The target is a bacterial methylated-DNA--[protein]-cysteine S-methyltransferase.

Target sequence: MEDNFRKKVLEVVKKIPRGKVLSYKQVAAKAGNFRAARAVGMIMKNNHDKNVPCHRVILSSGKLGGYNGNLGEKRALLRAEGYLK

Starting minibinder sequence: QPPFDLEGYDEDDFFIELVQQQNPSDEQFQELARALDAGDIDLFERLLLRFFGRSAAEAFREFLRRQQ

Every structure and binding outcome here comes from computation rather than experiment.

The binder's loop residue Asn23 rests against target Lys45. Is the p.Asn23Trp variant predicted to bind more tightly or more loosely than the starting design?

More loosely. The variant cannot be placed reliably on the target, so its contacts offer no explanation, though a bulky indole may be hard to fit here. The starting design stays.

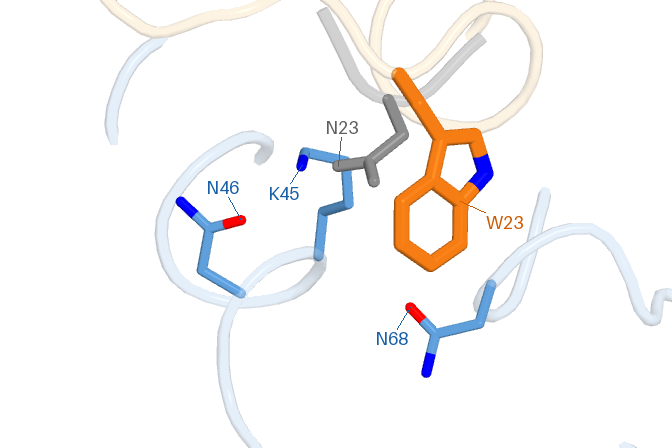
The p.Asn23Trp substitution, with the old side chain in gray, the new one in orange, and target Lys45, Asn46 and Asn68 in blue. In every panel, a dashed line is a polar contact in that particular model; the text counts only contacts that most of the models share.

Glu17, in the binder's first helix, lies against target Gly65. Does p.Glu17Ile strengthen or weaken the modelled complex?

It weakens it, and the binder's position becomes uncertain. A branched, nonpolar side chain may suit this stretch of target backbone less well than flexible, polar glutamate. Glu17 is retained.

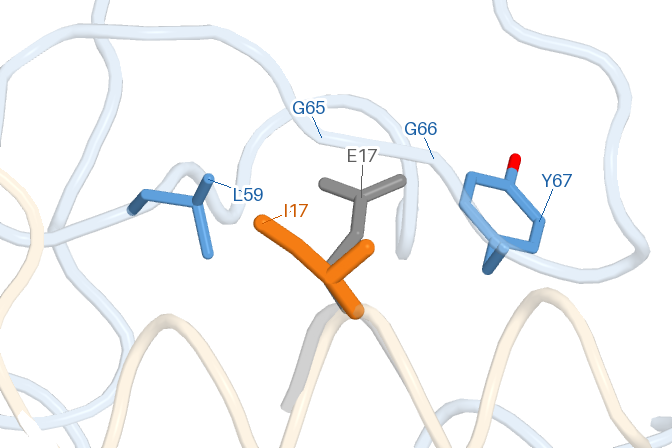
The p.Glu17Ile substitution beside target Leu59, Gly65, Gly66 and Tyr67.

Asp26, in the binder's second helix, only grazes target Met42. Does p.Asp26Met reduce predicted binding?

No, it increases it. Met26 settles against target Met42, probably because a long, flexible, nonpolar side chain is a better partner for methionine than a short, charged one. This variant becomes the best design so far.

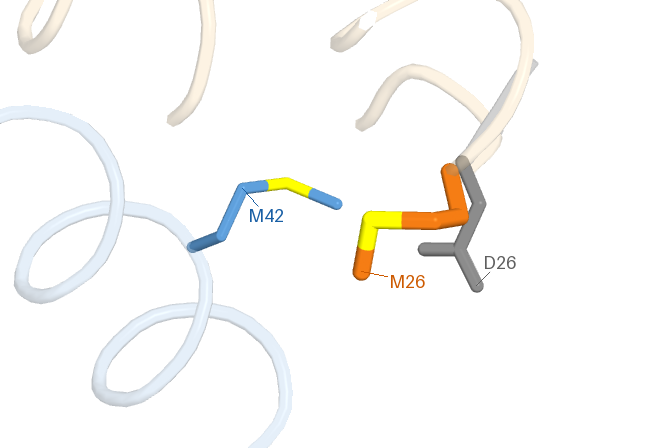
The p.Asp26Met substitution beside target Met42.

Ala33, also in the binder's second helix, scarcely reaches target Arg38. What is the predicted consequence of p.Ala33Asp?

Enhanced binding. Aspartate forms a salt bridge with target Arg38, and binder Leu36 regains a contact with that arginine that it has in the starting design. The likely benefit is a negative charge within reach of the positive guanidinium group. Asp33 is carried forward with Met26.

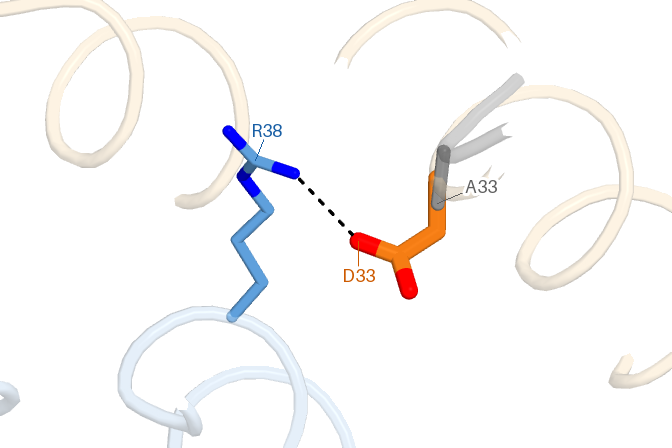
The p.Ala33Asp substitution beside target Arg38.

In the binder's first helix, Phe15 leans on target Arg38, while Ile16 sits among target Tyr24, Ala37, Gly41 and Leu59. What is the expected affinity change for p.Phe15Val together with p.Ile16Thr?

A large decrease. Val15 still meets target Arg38, and Thr16 keeps target Tyr24 and Leu59 but loses Ala37 and Gly41. Both side chains shrink and one turns polar, so poorer nonpolar packing is plausible, although this trial cannot divide the blame. Neither substitution is kept.

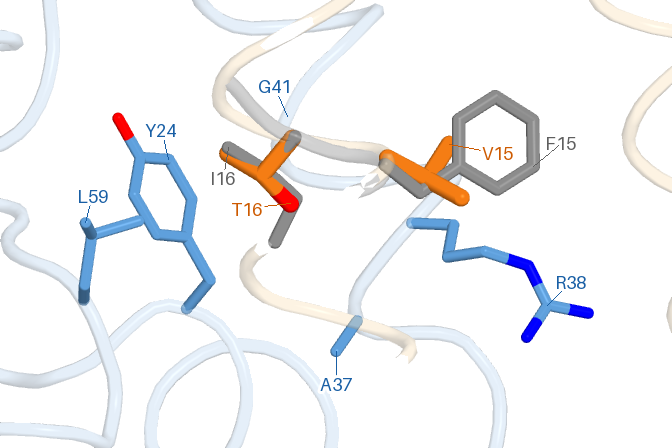
The p.Phe15Val and p.Ile16Thr substitutions with target Tyr24, Ala37, Arg38, Gly41 and Leu59.

Asp13, in the binder's first helix, touches target Leu59 and Ser60 and hydrogen-bonds to the backbone of Ser60 and Ser61 and to the Ser61 side chain. Binder Phe15 lies against target Arg38. Is a variant with p.Asp13Tyr and p.Phe15Leu predicted to bind more tightly or more loosely than the best design so far?

Far more loosely, and no dependable bound arrangement emerges. Tyrosine probably cannot reproduce the hydrogen bonds of a compact carboxylate, but the leucine may also contribute. Both substitutions are dropped.

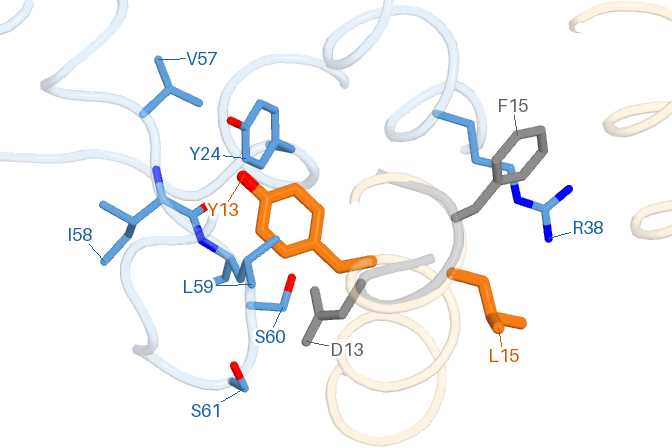
The p.Asp13Tyr and p.Phe15Leu variant laid onto the earlier design's pose, near target Tyr24, Arg38, Leu59, Ser60 and Ser61.

Further along the binder's first helix, Val19 touches target Met42 and Lys45. Binder Gln20 meets target Lys45 and Gly66, hydrogen-bonds to the Gly41 backbone, and bonds through its own backbone to Lys45. Do p.Val19Ile and p.Gln20Phe together strengthen or weaken the modelled complex?

They strengthen it. Ile19 keeps the valine's partners and adds target Gly41, while Phe20 nestles among target Tyr24, Met44, Lys45, Gly66 and Tyr67. Binder Ile16 also reaches target Arg38. Broader nonpolar and aromatic packing seems to outweigh the lost hydrogen bonds, though neither substitution can be credited alone. Both join the best design so far.

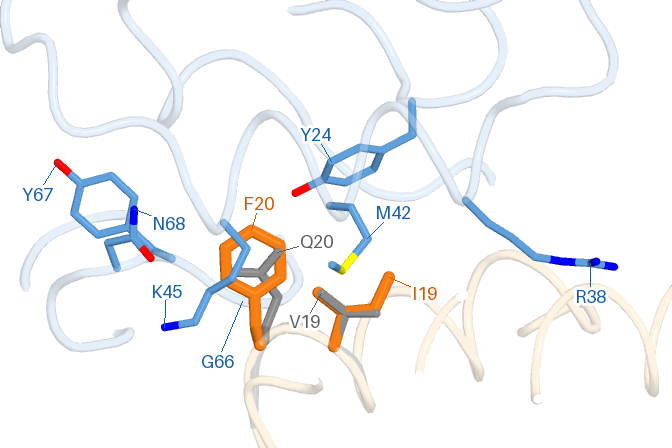
The p.Val19Ile and p.Gln20Phe substitutions among target residues including Tyr24, Met42, Lys45, Gly66 and Tyr67.

Binder Asp13 still touches target Leu59 and holds target Ser60 and Ser61 through hydrogen bonds. Does p.Asp13Val alone reduce predicted binding?

Yes, it reduces it greatly, leaving no trustworthy placement of the binder. Valine's side chain cannot form hydrogen bonds. With a small replacement faring badly here and a large one in the earlier pair, the aspartate's polar fit appears to be what matters. Asp13 stays.

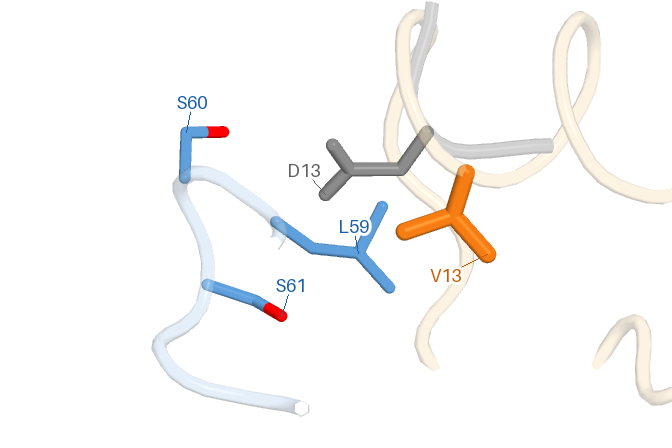
The p.Asp13Val substitution beside target Leu59, Ser60 and Ser61.

Arg66, in the binder's fourth helix, has no lasting contact with the target. What does p.Arg66Ala mean for computed binding?

Essentially unaltered binding. Alanine does not engage the target either. Elsewhere, binder Asp10 gains a salt bridge with target Lys25 and binder Ile16 loses touch with target Arg38, with no clear net effect. The substitution is not adopted.

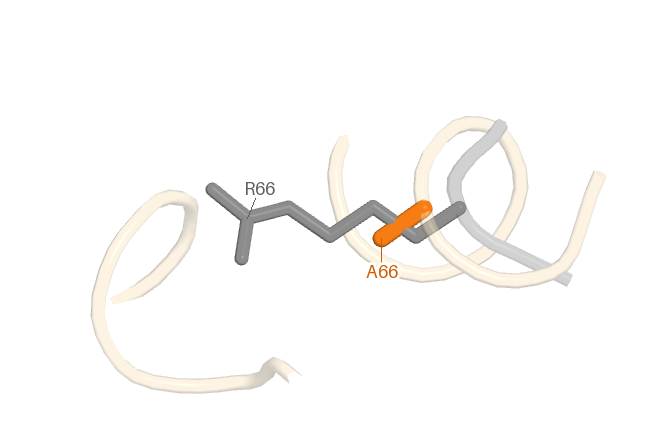
The p.Arg66Ala substitution, with no target residue near enough to draw.

The binder's loop residue Phe4 makes no regular target contact, whereas its Phe15 rests on target Arg38. What affinity change is expected from p.Phe4Tyr combined with p.Phe15Leu?

A large decrease. The bound structure is too uncertain to supply contacts. Suspicion falls on position 15 because it lies at the interface, but this trial alone cannot separate the substitutions. Neither is carried forward.

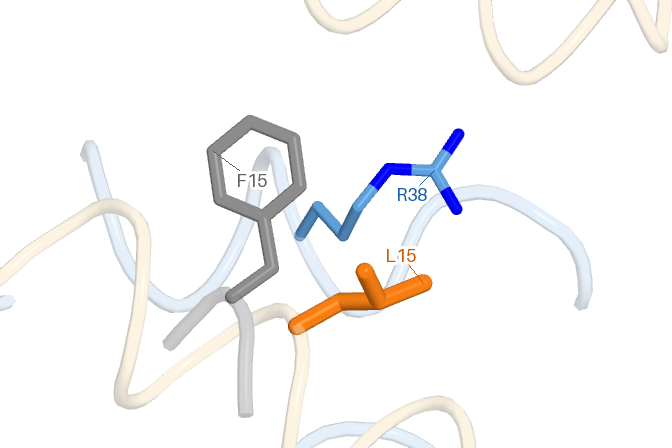
The p.Phe15Leu substitution beside target Arg38.

Binder Phe4 has no consistent partner on the target. With p.Phe4Tyr by itself, is binding predicted to be tighter or looser than in the best design so far?

Neither; it is about the same. Tyr4 also stays out of the interface and is not kept. This points to p.Phe15Leu as the main cause of the preceding loss, perhaps because a flat aromatic ring supports target Arg38 in a way that an aliphatic side chain cannot.

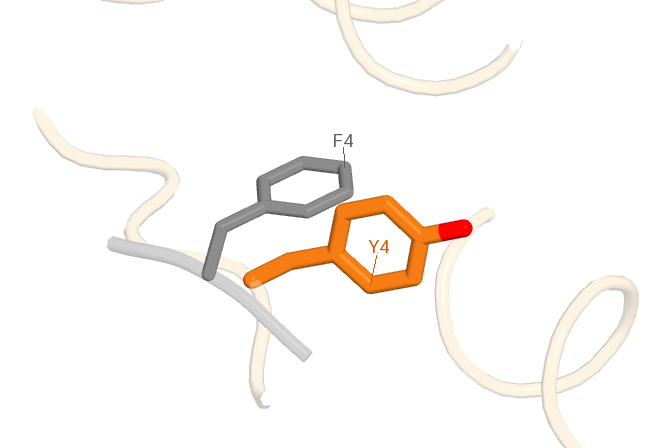
The p.Phe4Tyr substitution, with no target residue close enough to show.

Gln30, in the binder's second helix, just brushes target Met1. Does p.Gln30Leu strengthen or weaken the predicted complex?

It does neither. Leucine finds no stable contact, so its nonpolar surface presumably goes unused. The best design so far keeps Gln30.

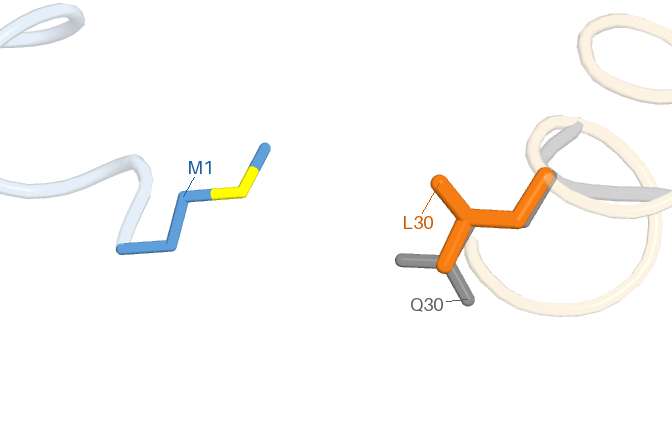
The p.Gln30Leu substitution near target Met1.

In the best design so far, binder Glu17 lies against target Gly65 and also hydrogen-bonds to the backbone of target Gly66. Does p.Glu17Leu reduce modelled binding?

Yes, it reduces it. Leucine touches target Leu59 and Gly65 but lacks the bond to Gly66. Binder Tyr9 gains contact with target Ser61, while binder Asp13 loses its bond to that serine's side chain. Since isoleucine also fares worse, this site seems to prefer a polar group to extra nonpolar surface. Glu17 stays.

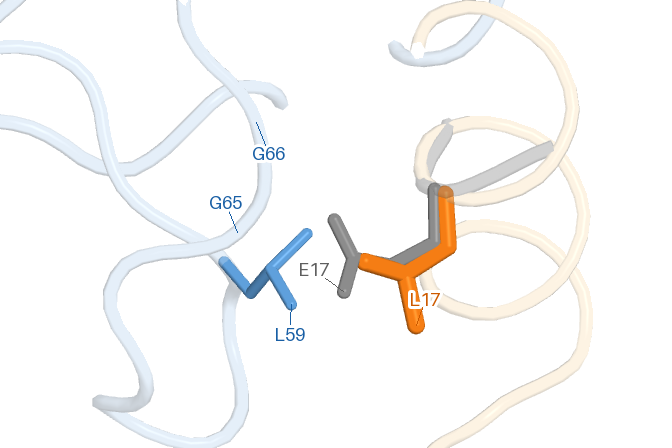
The p.Glu17Leu substitution beside target Leu59, Gly65 and Gly66.

The binder's loop residue Gly8 makes only glancing contact with target Ser61. How can the predicted effect of p.Gly8Glu be summed up?

Little change in binding. Glutamate likewise only skims the serine. Binder Tyr9 trades target Leu59 for Ser61, binder Asp5 loses its salt bridge with target Lys63, and binder Asp12 loses touch with target Ala37. Those contacts may be dispensable, or the shifts may offset one another. Gly8 is retained.

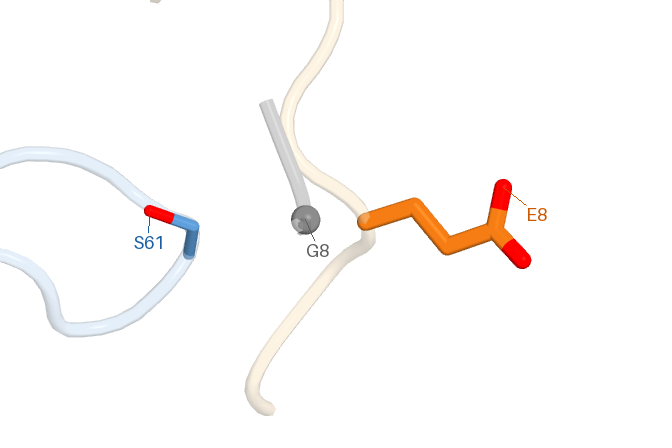
The p.Gly8Glu substitution near target Ser61.

Gly39 sits in a binder loop without any persistent target contact. What is the expected affinity change for p.Gly39Arg?

None to speak of. The arginine finds no partner on the target. A salt bridge between binder Asp10 and target Lys25 appears again, still without evident benefit, and the substitution is left out.

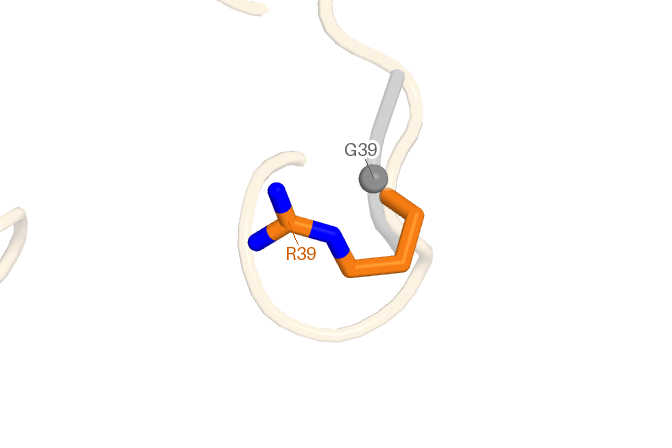
The p.Gly39Arg substitution, with no target residue within drawing range.

Glu31, in the binder's second helix, does not consistently touch the target. Is the p.Glu31Gln variant computed to bind more tightly or more loosely than the best design so far?

Neither; it is predicted to bind about as well. Gln31 also stays clear of the target, which suggests that this charge matters little. Binder Asp12 loses its contact with target Ala37 at no apparent cost. Glu31 is kept.

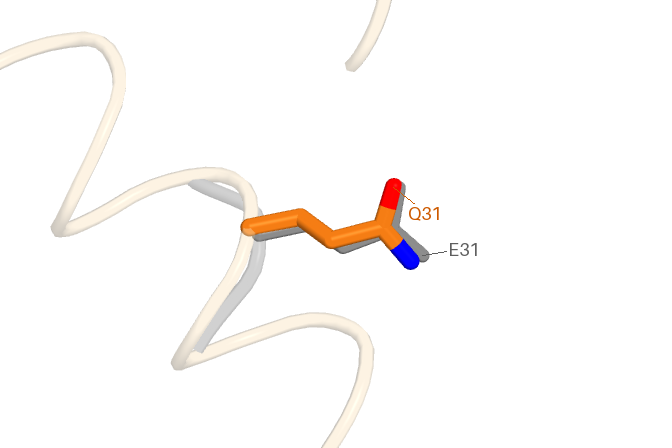
The p.Glu31Gln substitution, with no target residue nearby to show.

Binder Ile16 now fits against target Tyr24, Ala37, Arg38, Gly41 and Leu59, and Leu36, in the binder's second helix, flanks target Arg38. Do p.Ile16Gln and p.Leu36Asn together strengthen or weaken the modelled complex?

They weaken it greatly. Gln16 keeps target Tyr24 and Leu59 and hydrogen-bonds to the Ala37 backbone, but gives up the rest of the isoleucine's packing. Asn36 hardly reaches target Arg38. Target Lys25 gains a salt bridge with binder Asp10 and a contact with binder Asp12. These additions apparently cannot repay the lost nonpolar packing, though each substitution's share is unknown. Both are discarded.

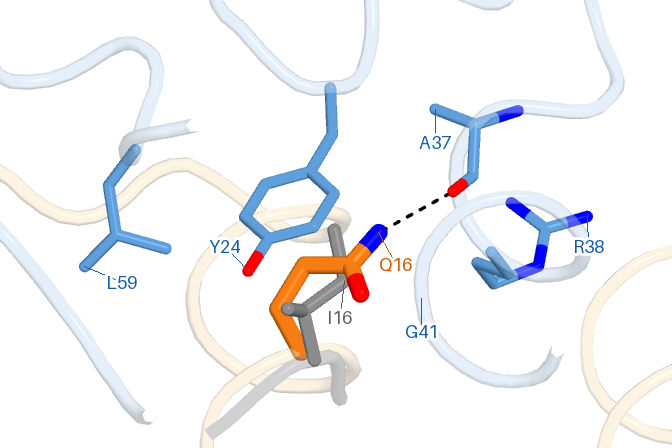
The p.Ile16Gln substitution among target Tyr24, Ala37, Arg38, Gly41 and Leu59.

Which design comes out best overall?

The one carrying p.Val19Ile, p.Gln20Phe, p.Asp26Met and p.Ala33Asp. It is predicted to bind far better than the starting design, and its interface is modelled with confidence.

Final sequence: QPPFDLEGYDEDDFFIELIFQQNPSMEQFQELDRALDAGDIDLFERLLLRFFGRSAAEAFREFLRRQQ

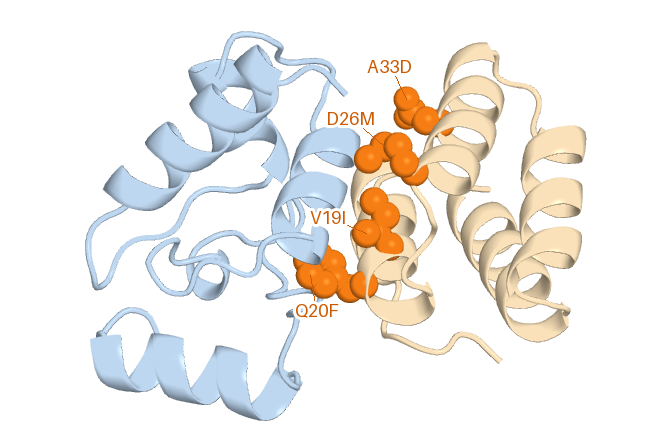
The whole final complex, with the target in pale blue, the binder in pale orange, and side chains that differ from the start as orange spheres.

What does this target want from a binder?

The predictions favor surrounding target Arg38 with both negative charge and nonpolar surface. Binder Asp12, Asp33 and Asp37 supply salt bridges, while binder Phe15, Ile16, Phe29 and Leu36 press against the arginine. They also favor generous hydrophobic cover nearby: binder Ile16 by target Tyr24 and Leu59, the binder's Ile19 and Phe20 pair across target Gly41, Met42, Met44, Lys45 and Tyr67, and binder Met26 on target Met42. Along the target's loop, they favor hydrogen-bond acceptors, with binder Asp13 at target Ser60 and Ser61 and binder Glu17 at the target's Gly66 backbone.

The predictions disfavor hydrophobic replacements for binder Asp13 or Glu17, tryptophan at binder position 23, and probably loss of the aromatic ring at 15. Polar residues at binder positions 16 and 36 also look unfavorable, although they appear only in paired substitutions. The changes tried at binder positions 4, 8, 30, 31, 39 and 66, which touch the target little or not at all, bring no predicted gain.